# Fitting an antibody to a charged helical surface

How can an antibody grip helices on which small hydrophobic patches lie among acidic, basic and polar side chains? Covering a leucine or valine can be favorable, but covering a nearby charge costs it water, and the binder must supply a partner in return.

The target is a signal transduction histidine kinase dimerisation/phosphoacceptor domain-containing protein from an Acidobacteriota bacterium, possibly just one domain of it. The binder is an antibody Fv. All structures and binding effects here come from computation, not experiment.

Target sequence: MNSLQNASTLTSHRSSNEEFGDLGSLFHRLNNELGIILSHAELLEVKAMDDISRSRASQVVSSVLDAMGTARSIRSRINQLTNRD

Starting design: VH: EVQLQESGPSLVKPSQTLSLTCSVTGDVGGIYRLSWIRKFPGNKLEYMGYIFMFGSAYYHPSLKSRISITRDTSKNQHYLQLSSVTTEDTATYYCANLPKDYWGEGTLVTVSA VL: DIVLTQSPATLSVTPGDSVSLSCRASQSIDDNLHWYQQKSHESPRLLIKYVSQKLSGIPSRFSGSGSGTDFTLSINSVETEDFGMYFCQQSFVTRQTFGGGTKLEIK

The predicted pose of the binder on its target:
């Protein structure tokens, strides 16, 4: 009887770090995925054989850089709201 | 926030190599692409080239025989070398970071005998 | 080279006026047109990339439009901090070029 209540109470005292630990790993994964996209887009830009292909690759690079910047802004805002760092 | 600062000689003789350093401080993890741009007397701007975060460089074709853009990630420094300069290379030289569009203060380089 | 022609060379206005700055390309560059501002004694500042994409922190009074060969930077209700030089730049080809600039000055 009381052990079930104690187990329920124990699980409710998880730290806020555990609640945001999945967010931290998700940001890491997102940055890695964007980094892979950026690497391939930069190679396409460098290797492009015509102006249209080069300009398309350049636009992908610009968009990925924007996405990486947005991701950093989101992480910073979450840290600010959780009073971390 | 990122700070950029150009450094190097302000006077270079014709036929010599112009060598500039861009020092990066602050949030250096936000450097993805570093560009070199110069402003000639008379307010003409020229995009000289840039270096990708993975080390490949891209040069304006009119400069490609004379220009080198490199970096040292351990020092957070980027380098511009422009060989065989003439008086027509007199300009204010800037380094800039994209996508945040941070710029150095610029450095005037005069090419004169 | 792709030539970018900016007009007018000089705009003299009173704060509060709305203005349009023109950039014309010698050939189609699709949407590969960018706008820079340079105030006296400052480094250039990228305002708008790819015709209409404003960078973070650029005031809402700035907007860009156009396509192909004809592009416009609009400033709605000019403020005193907006005076300076404005340049367009194309990135369609490897040999990237800038326009000659438009000077925005107080009347």
């Amino acid at each position: 009887m009381n052990s079930l209540q104690n187990a329920s109470t124990l699980t409710s005292h998880r730290s806020s770090n555990e609640e945001f630990g999945d967010l931290g790993s998700l940001f890491h994964r997102l940055n890695n995925e964007l980094g892979i996209i950026l690497s391939h887009a930069e190679l396409l830009e460098v290797k492009a054989m015509d102006d249209i292909s080069r300009s398309r690759a350049s636009q992908v690079v610009s968009s990925v850089l924007d996405a990486m910047g947005t991701a950093r802004s989101i992480r910073s805002r979450i840290n600010q709201l959780t009073n971390r760092d | 926030e990122v700070q950029l600062q150009e450094s190097g000689p302000s006077l270079v003789k014709p036929s010599q190599t112009l060598s500039l350093t861009c020092s990066v401080t602050g949030d250096v993890g936000g450097i993805y692409r570093l560009s070199w741009i110069r402003k000639f007397p008379g307010n003409k701007l020229e995009y000289m080239g840039y270096i990708f975060m993975f080390g490949s460089a891209y040069y304006h074709p009119s400069l490609k025989s004379r220009i080198s853009i490199t970096r040292d990630t351990s020092k957070n420094q980027h380098y511009l070398q422009l060989s065989s300069v003439t008086t027509e290379d007199t300009a204010t030289y800037y380094c800039a970071n994209l996508p945040k569009d941070y710029w150095g203060e610029g450095t005037l380089v005069t090419v004169s005998a | 080279d792709i030539v970018l022609t900016q007009s007018p060379a000089t705009l003299s206005v009173t704060p509060g006026d709305s203005v349009s700055l023109s950039c014309r390309a010698s050939q189609s560059i699709d949407d590969n047109l960018h706008w820079y501002q340079q105030k006296s004694h400052e480094s250039p500042r990228l305002l708008i990339k790819y015709v209409s994409q404003k960078l973070s922190g650029i005031p809402s009074r700035f907007s860009g439009s156009g396509s192909g060969t004809d592009f416009t930077l609009s400033i709605n209700s000019v403020e005193t901090e907006d005076f300076g030089m404005y340049f367009c730049q194309q990135s369609f080809v490897t040999r990237q070029t800038f326009g000659g600039g438009t000077k925005l000055e107080i009347k």

H: and L: mark the binder's heavy and light chains, each numbered sequentially; unprefixed residues belong to the target. Each trial modifies the running best, initially the starting design, and its swaps are kept only if predicted binding improves.

## Trial 1

L:Y50 in CDR-L2 rests against Q59 and S62. L:F92 in CDR-L3 covers D51 and I52, its backbone hydrogen-bonding to R54. What happens with L:Y50T and L:F92G?

Result: Predicted binding is sharply reduced, and no reliable pose emerges. Removing two rings probably strips away too much contact surface, though their separate contributions are unknown.

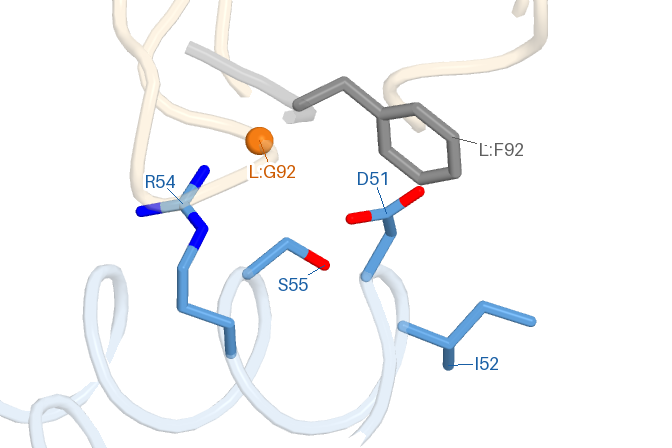
L:F92G laid onto the earlier pose near D51, I52 and R54, with the old side chain gray, the new orange and target residues blue. Each close-up shows one of several predicted models, with close polar atoms joined by dashes; the description keeps to bonds found in a majority of the models.

## Trial 2

L:N32 in CDR-L1 hydrogen-bonds to Q59. In CDR-L3, L:V93 touches D51 and bonds to R54 through its backbone, while L:Q96 grazes R54. How do L:N32L, L:V93Y and L:Q96D fare?

Result: Predicted binding is greatly reduced, leaving the pose uncertain. Leucine cannot replace asparagine's hydrogen bond, and tyrosine may crowd the loop.

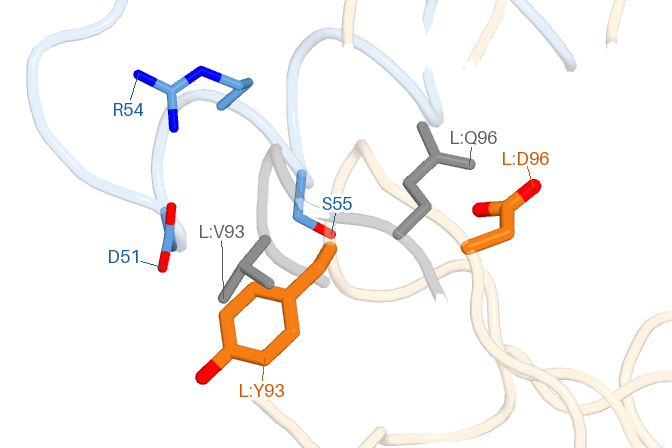
L:V93Y and L:Q96D beside D51, R54 and S55.

## Trial 3

H:R33 in CDR-H1 forms a salt bridge with E45, H:F54 in CDR-H2 lies against S39, and L:T94 in CDR-L3 brushes D51 and R54. What follows from H:R33H, H:F54K and L:T94G?

Result: The trio greatly reduces predicted binding and gives no dependable pose. Histidine, shorter and mostly neutral, is probably a poor substitute for arginine opposite glutamate.

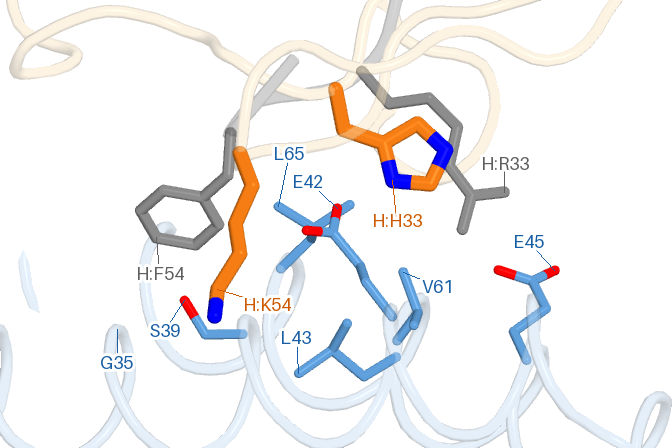
H:R33H and H:F54K near S39, E42 and E45.

## Trial 4

In CDR-H2, H:M53 contacts L38 and H:F54 contacts S39. What does trimming both, with H:M53A and H:F54A, do?

Result: Predicted binding is improved, and this becomes the running best. H:A53 skims E42, and the H:A54 backbone hydrogen-bonds to it. In CDR-H3, H:P99 gains contact with S62 and H:K100 with L65, although L:V93 loses its bond to R54. Less bulk may let the heavy chain settle more snugly.

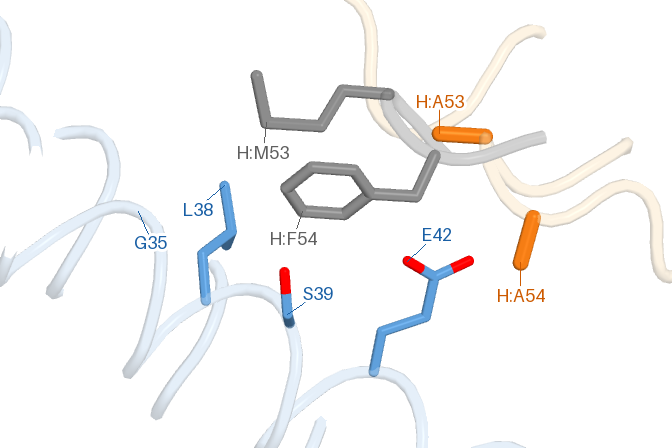
H:M53A and H:F54A near L38, S39 and E42.

## Trial 5

H:Y32 in CDR-H1 now leans on L38, and L:N32 just reaches S55. Framework residue L:K49 hydrogen-bonds to S62 and pairs with D66. What comes of H:Y32K, L:N32T and L:K49S?

Result: Predicted binding is much reduced, with no convincing pose. Serine cannot supply the charge that complemented D66, one plausible cause among three changes.

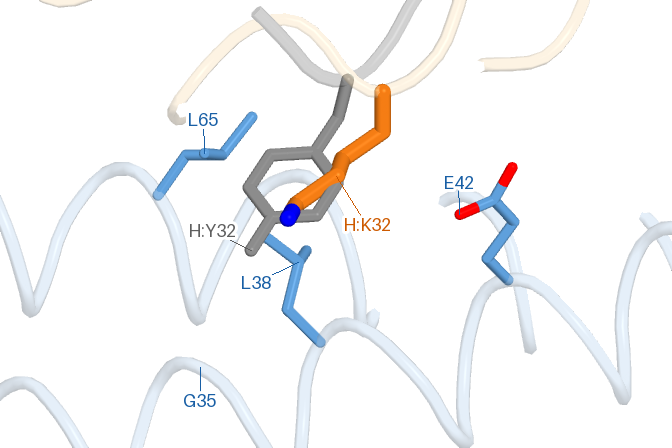
H:Y32K laid onto the earlier pose near L38, E42 and L65.

## Trial 6

H:F52 in CDR-H2 spans E42, E45 and V46, H:K100 lies along L65, and L:V93 touches D51. How does the design respond to H:F52I, H:K100R and L:V93S?

Result: These swaps improve predicted binding and enter the running best. H:I52 contacts only E42, L:S93 grazes D51 and R54, and H:R100 stays on L65 despite the like charge of nearby R72. H:Y32 leaves L38, but H:R33 adds a salt bridge to E42 and contact with V61. Better charge pairing may explain the gain, which no single swap can claim.

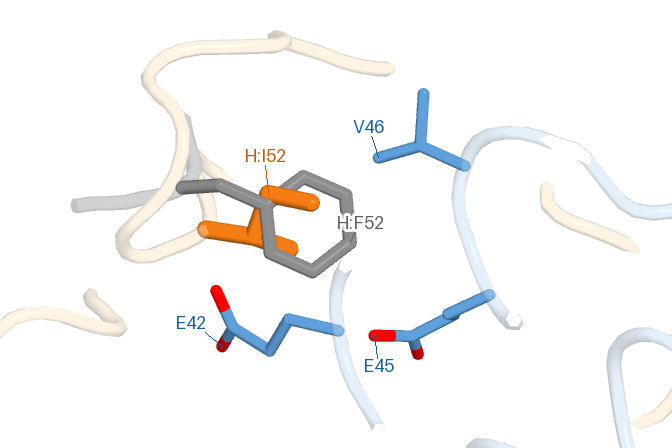
H:F52I beside E42, E45 and V46.

## Trial 7

H:R33 now bridges both glutamates, L:D30 in CDR-L1 pairs with R56, and L:Y50 still meets Q59 and S62. What is the effect of H:R33N, L:D30E and L:Y50F?

Result: Predicted binding is strongly reduced, and the pose is unresolved. The light-chain swaps are conservative, so suspicion falls on losing arginine's two salt bridges.

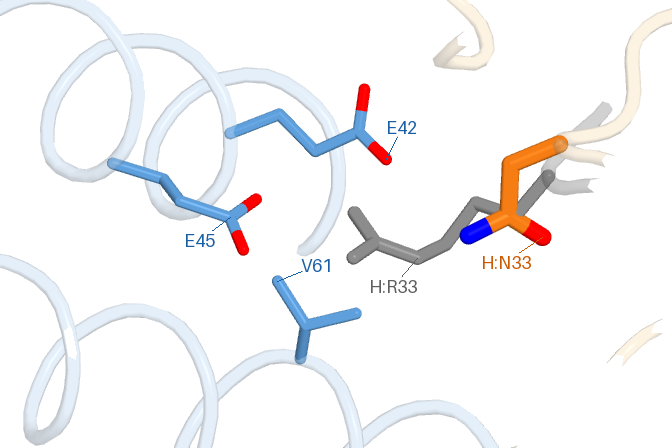
H:R33N laid onto the earlier pose near E42, E45 and V61.

## Trial 8

H:D27 in CDR-H1 forms a salt bridge with R72, while H:R100 rests on L65 close to that same positive charge. What do H:D27Y and H:R100Y bring?

Result: Predicted binding is essentially unchanged, so the running best stands. H:Y27 lies against R72, and H:Y100 keeps the L65 contact while hydrogen-bonding to its backbone. Losing an attraction may offset relieving a repulsion.

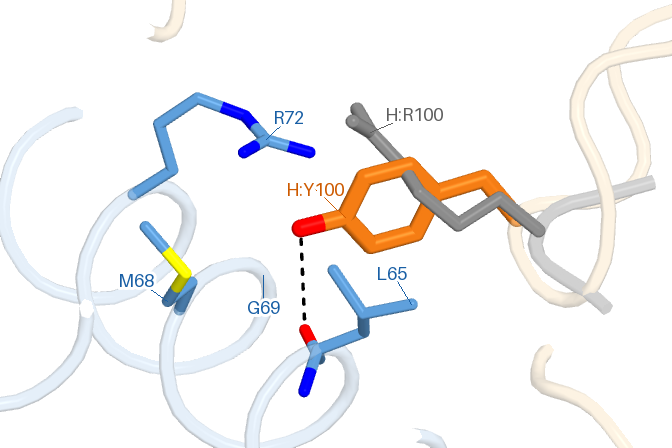
H:R100Y beside L65, M68 and R72.

## Trial 9

H:G29 in CDR-H1 grazes R72, H:R33 holds E42 and E45, and L:D31 in CDR-L1 pairs with R56 and hydrogen-bonds to Q59. Where do H:G29K, H:R33E and L:D31Y lead?

Result: Predicted binding is severely reduced, without a trustworthy pose. Each swap plausibly worsens the electrostatics: lysine approaches arginine, glutamate faces glutamates, and R56 loses a partner.

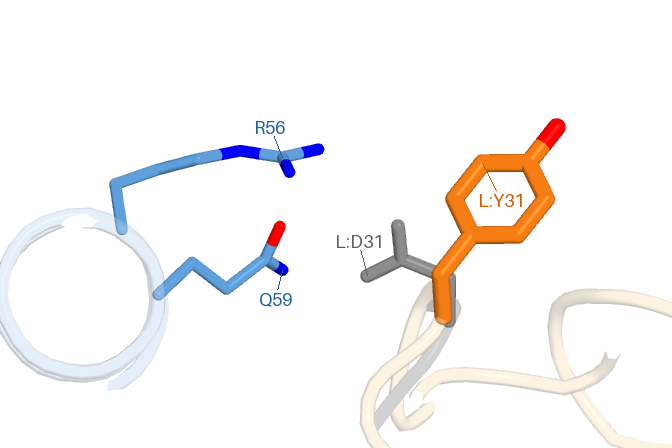
L:D31Y laid onto the earlier pose near R56 and Q59.

## Trial 10

In CDR-L3, the L:S91 backbone hydrogen-bonds to R54, and L:S93 lightly touches D51 and R54. What happens with the longer side chains of L:S91R and L:S93Q?

Result: Predicted binding is greatly reduced. L:R91 retains the backbone bond, and L:Q93 bonds to both D51 and R54, but H:A54 loses its bond to E42. Extra bulk may shift the antibody; the new hydrogen bonds alone would not suggest this outcome.

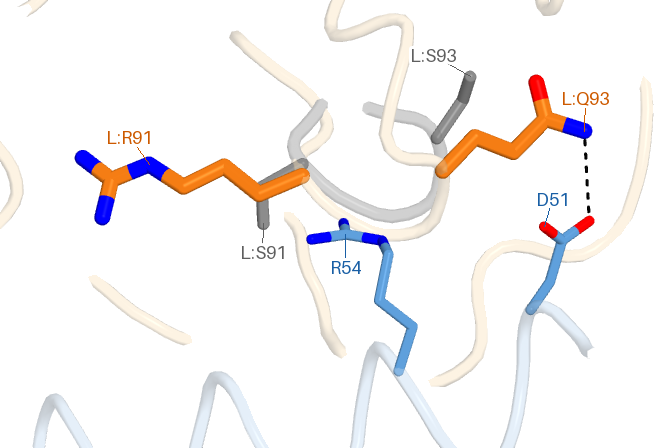
L:S91R and L:S93Q beside D51 and R54.

## Trial 11

H:R33 touches V61 as well as the glutamates, and L:T94 sits against R54. How do two leucines, H:R33L and L:T94L, perform?

Result: No credible pose forms, and predicted binding is heavily reduced. Leucine might suit V61, but it offers nothing to the neighboring charges.

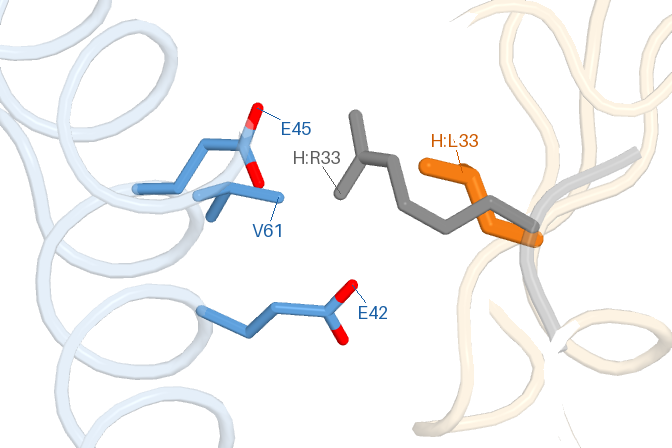
H:R33L laid onto the earlier pose near E42, E45 and V61.

## Trial 12

H:R33 pairs with E42 and E45, while L:F92 covers D51 and I52. What does combining H:R33N with L:F92R do?

Result: Predicted binding is far reduced, with the pose undetermined. An arginine near D51 does not compensate, perhaps because R54 is also close. Every replacement of H:R33 so far accompanies a large loss, although none is tested alone.

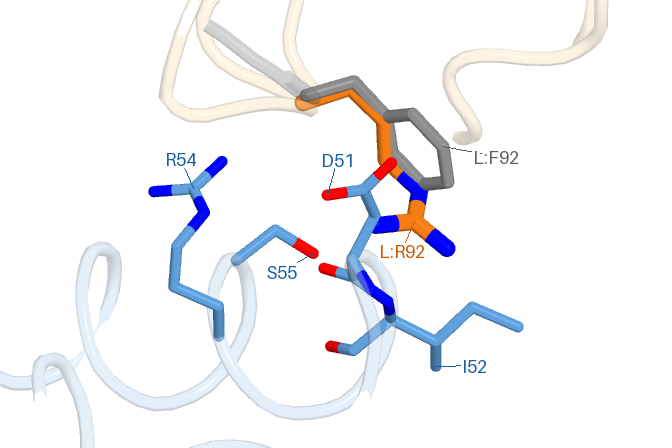
L:F92R laid onto the earlier pose near D51, I52 and R54.

## Trial 13

H:D27 pairs with R72, H:I52 touches E42, and L:K49 engages S62 and D66. What follows from H:D27W, H:I52K and L:K49R?

Result: Predicted binding is sharply reduced, and the antibody docks differently. H:W27 grazes S58, H:K52 meets D66, and L:R49 only brushes L38 and L65. Preserving the charge at L:49 does not preserve its partners here, though any of the swaps could drive the move.

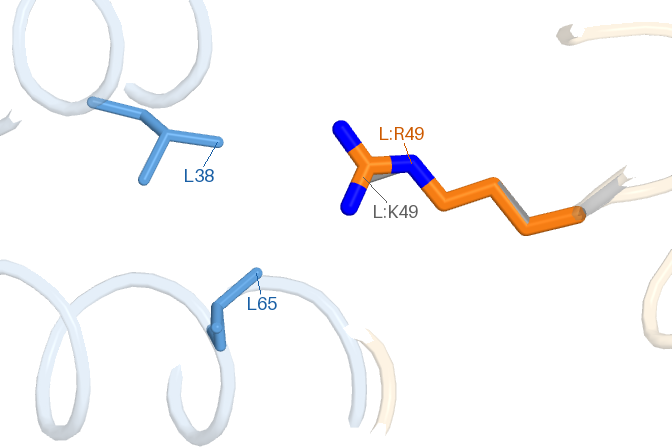
L:K49R near L38 and L65, with the old binder laid onto the new pose.

## Trial 14

H:I31 in CDR-H1 has no consistent target contact, H:I52 touches E42, and L:F92 covers D51 and I52. How do H:I31F, H:I52Y and L:F92L fare?

Result: Predicted binding is improved, and all three join the running best. H:Y52 lies against E45 and V46 and hydrogen-bonds to E45. H:Y32 also bonds to E45 and gains packing against both glutamates. H:F31 makes no lasting contact, and L:L92 keeps only D51.

Meanwhile, H:D27 loses R72, and H:R33 gives up E42 and V61. Surrounding E45 with two hydroxyls and an arginine may outweigh those losses.

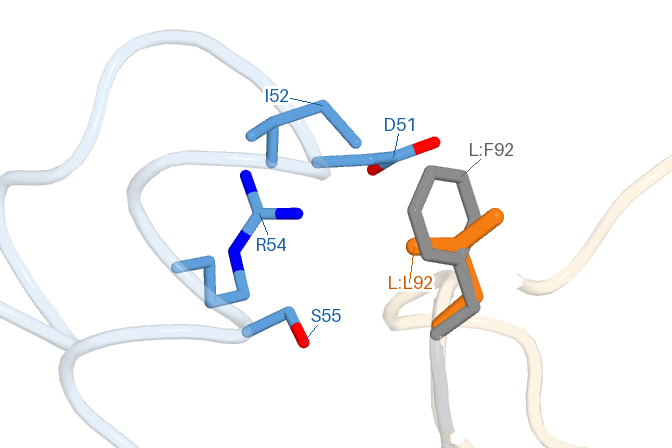
L:F92L beside D51, I52 and R54.

## Trial 15

H:S56 in CDR-H2 grazes V46, H:P99 rests on S62 and L65, and L:S91 now has no stable contact. What comes of H:S56E, H:P99L and L:S91N?

Result: A large reduction in predicted binding follows. The L:N91 backbone bonds to R54, but neither H:E56 nor H:L99 holds the target, and H:Y32 loses E42 and E45. Removing proline may loosen CDR-H3, and the added acid may be unwelcome near the glutamates.

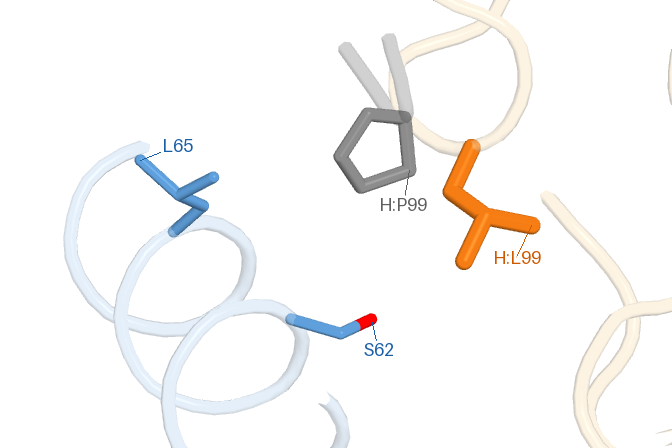
H:P99L near S62 and L65.

## Trial 16

H:P99 contacts S62 and L65, L:D30 now just reaches I52, and L:L55 in CDR-L2 has no regular contact. What about H:P99L with L:D30L and L:L55V?

Result: Predicted binding is greatly reduced. Yet H:L99 keeps both contacts, L:L30 brushes I52 and S55, L:V55 stays clear, and L:Y50 gains a hydrogen bond to the S58 backbone. The contacts do not explain the loss; proline's rigidity may matter.

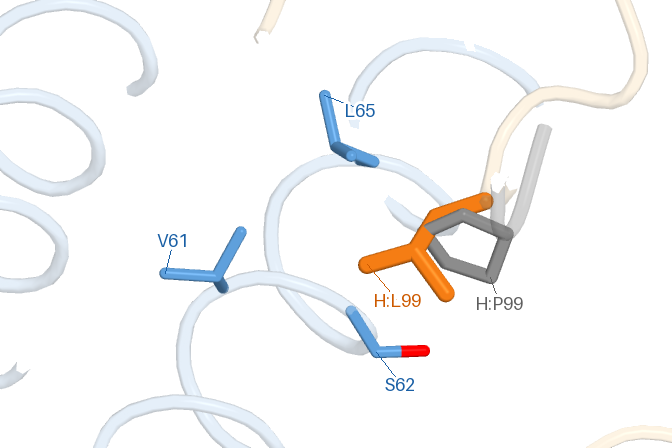
H:P99L near V61, S62 and L65.

## Trial 17

H:Y32 spans E42, E45, V61 and L65, and H:Y52 covers E45 and V46; both hydrogen-bond to E45. L:D30 grazes I52. What do H:Y32R, H:Y52A and L:D30V produce?

Result: Predicted binding is strongly reduced. Neither tyrosine's replacement holds the target, L:V30 skims I52 and R56, and H:P99 loses L65. New contacts of H:A54 with V46 and L:L92 with I52 apparently cannot offset dismantling the E45 cluster.

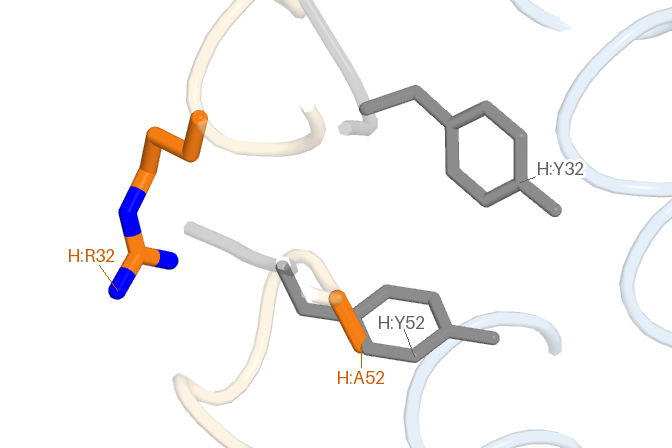
H:Y32R and H:Y52A, with the old binder laid onto the new pose and no target residue close enough to draw.

## Trial 18

H:Y32 makes those same broad contacts, H:Y58 in CDR-H2 brushes V46, and L:R95 in CDR-L3 has no settled contact. How do H:Y32G, H:Y58I and L:R95P play out?

Result: Predicted binding is about unchanged, and the running best stays. H:G32 only grazes E42, and neither H:I58 nor L:P95 holds the target. L:S93 gains a hydrogen bond to D51, while L:T94 loses R54. Despite its many contacts, H:Y32 seems dispensable in this combination.

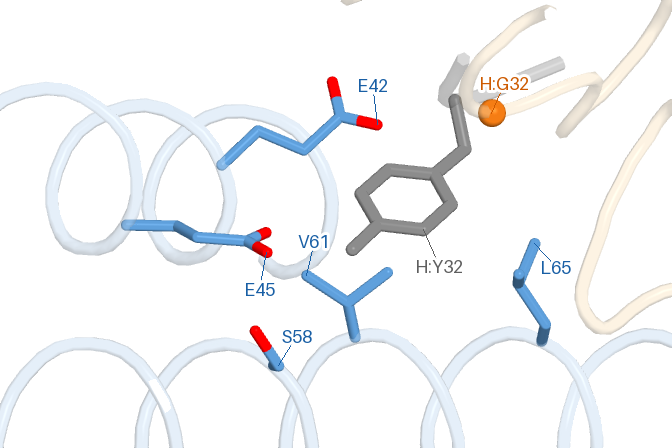
H:Y32G near E42, E45, V61 and L65.

## The overall best

The design from trial 14 is best, with a confidently modelled interface and predicted binding greatly improved over the start. It carries H:I31F, H:F52Y, H:M53A, H:F54A, H:K100R, L:F92L and L:V93S.

Final design: VH: EVQLQESGPSLVKPSQTLSLTCSVTGDVGGFYRLSWIRKFPGNKLEYMGYIYAAGSAYYHPSLKSRISITRDTSKNQHYLQLSSVTTEDTATYYCANLPRDYWGEGTLVTVSA VL: DIVLTQSPATLSVTPGDSVSLSCRASQSIDDNLHWYQQKSHESPRLLIKYVSQKLSGIPSRFSGSGSGTDFTLSINSVETEDFGMYFCQQSLSTRQTFGGGTKLEIK

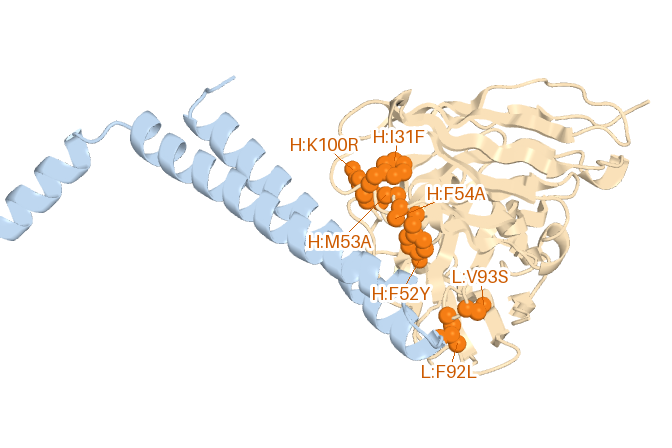
The final complex, with the target pale blue, the binder pale orange and side chains that differ from the start as orange spheres.

## What this target wants

The predictions favor a positive charge and hydrogen-bond donors around E45: arginine at H:33 and tyrosine at H:52, which also covers V46. Tyrosine at H:32 adds contacts but appears less essential. Small residues suit H:53 and H:54.

Around L65, they favor proline at H:99 and a side chain with reach at H:100, where arginine and tyrosine both fit. In the light chain, L:K49 serves S62 and D66, L:Y50 covers Q59 and S62, and L:D31 hydrogen-bonds to Q59. Near D51 and R54, the preferred pattern is a hydrophobic residue at L:92 among small polar ones at L:91, L:93 and L:94.

The predictions argue against replacing H:R33, L:K49 or H:P99, putting a positive charge at H:32 or H:52, and enlarging the CDR-L3 serines. Because every trial combines swaps, these preferences remain inferences about individual positions.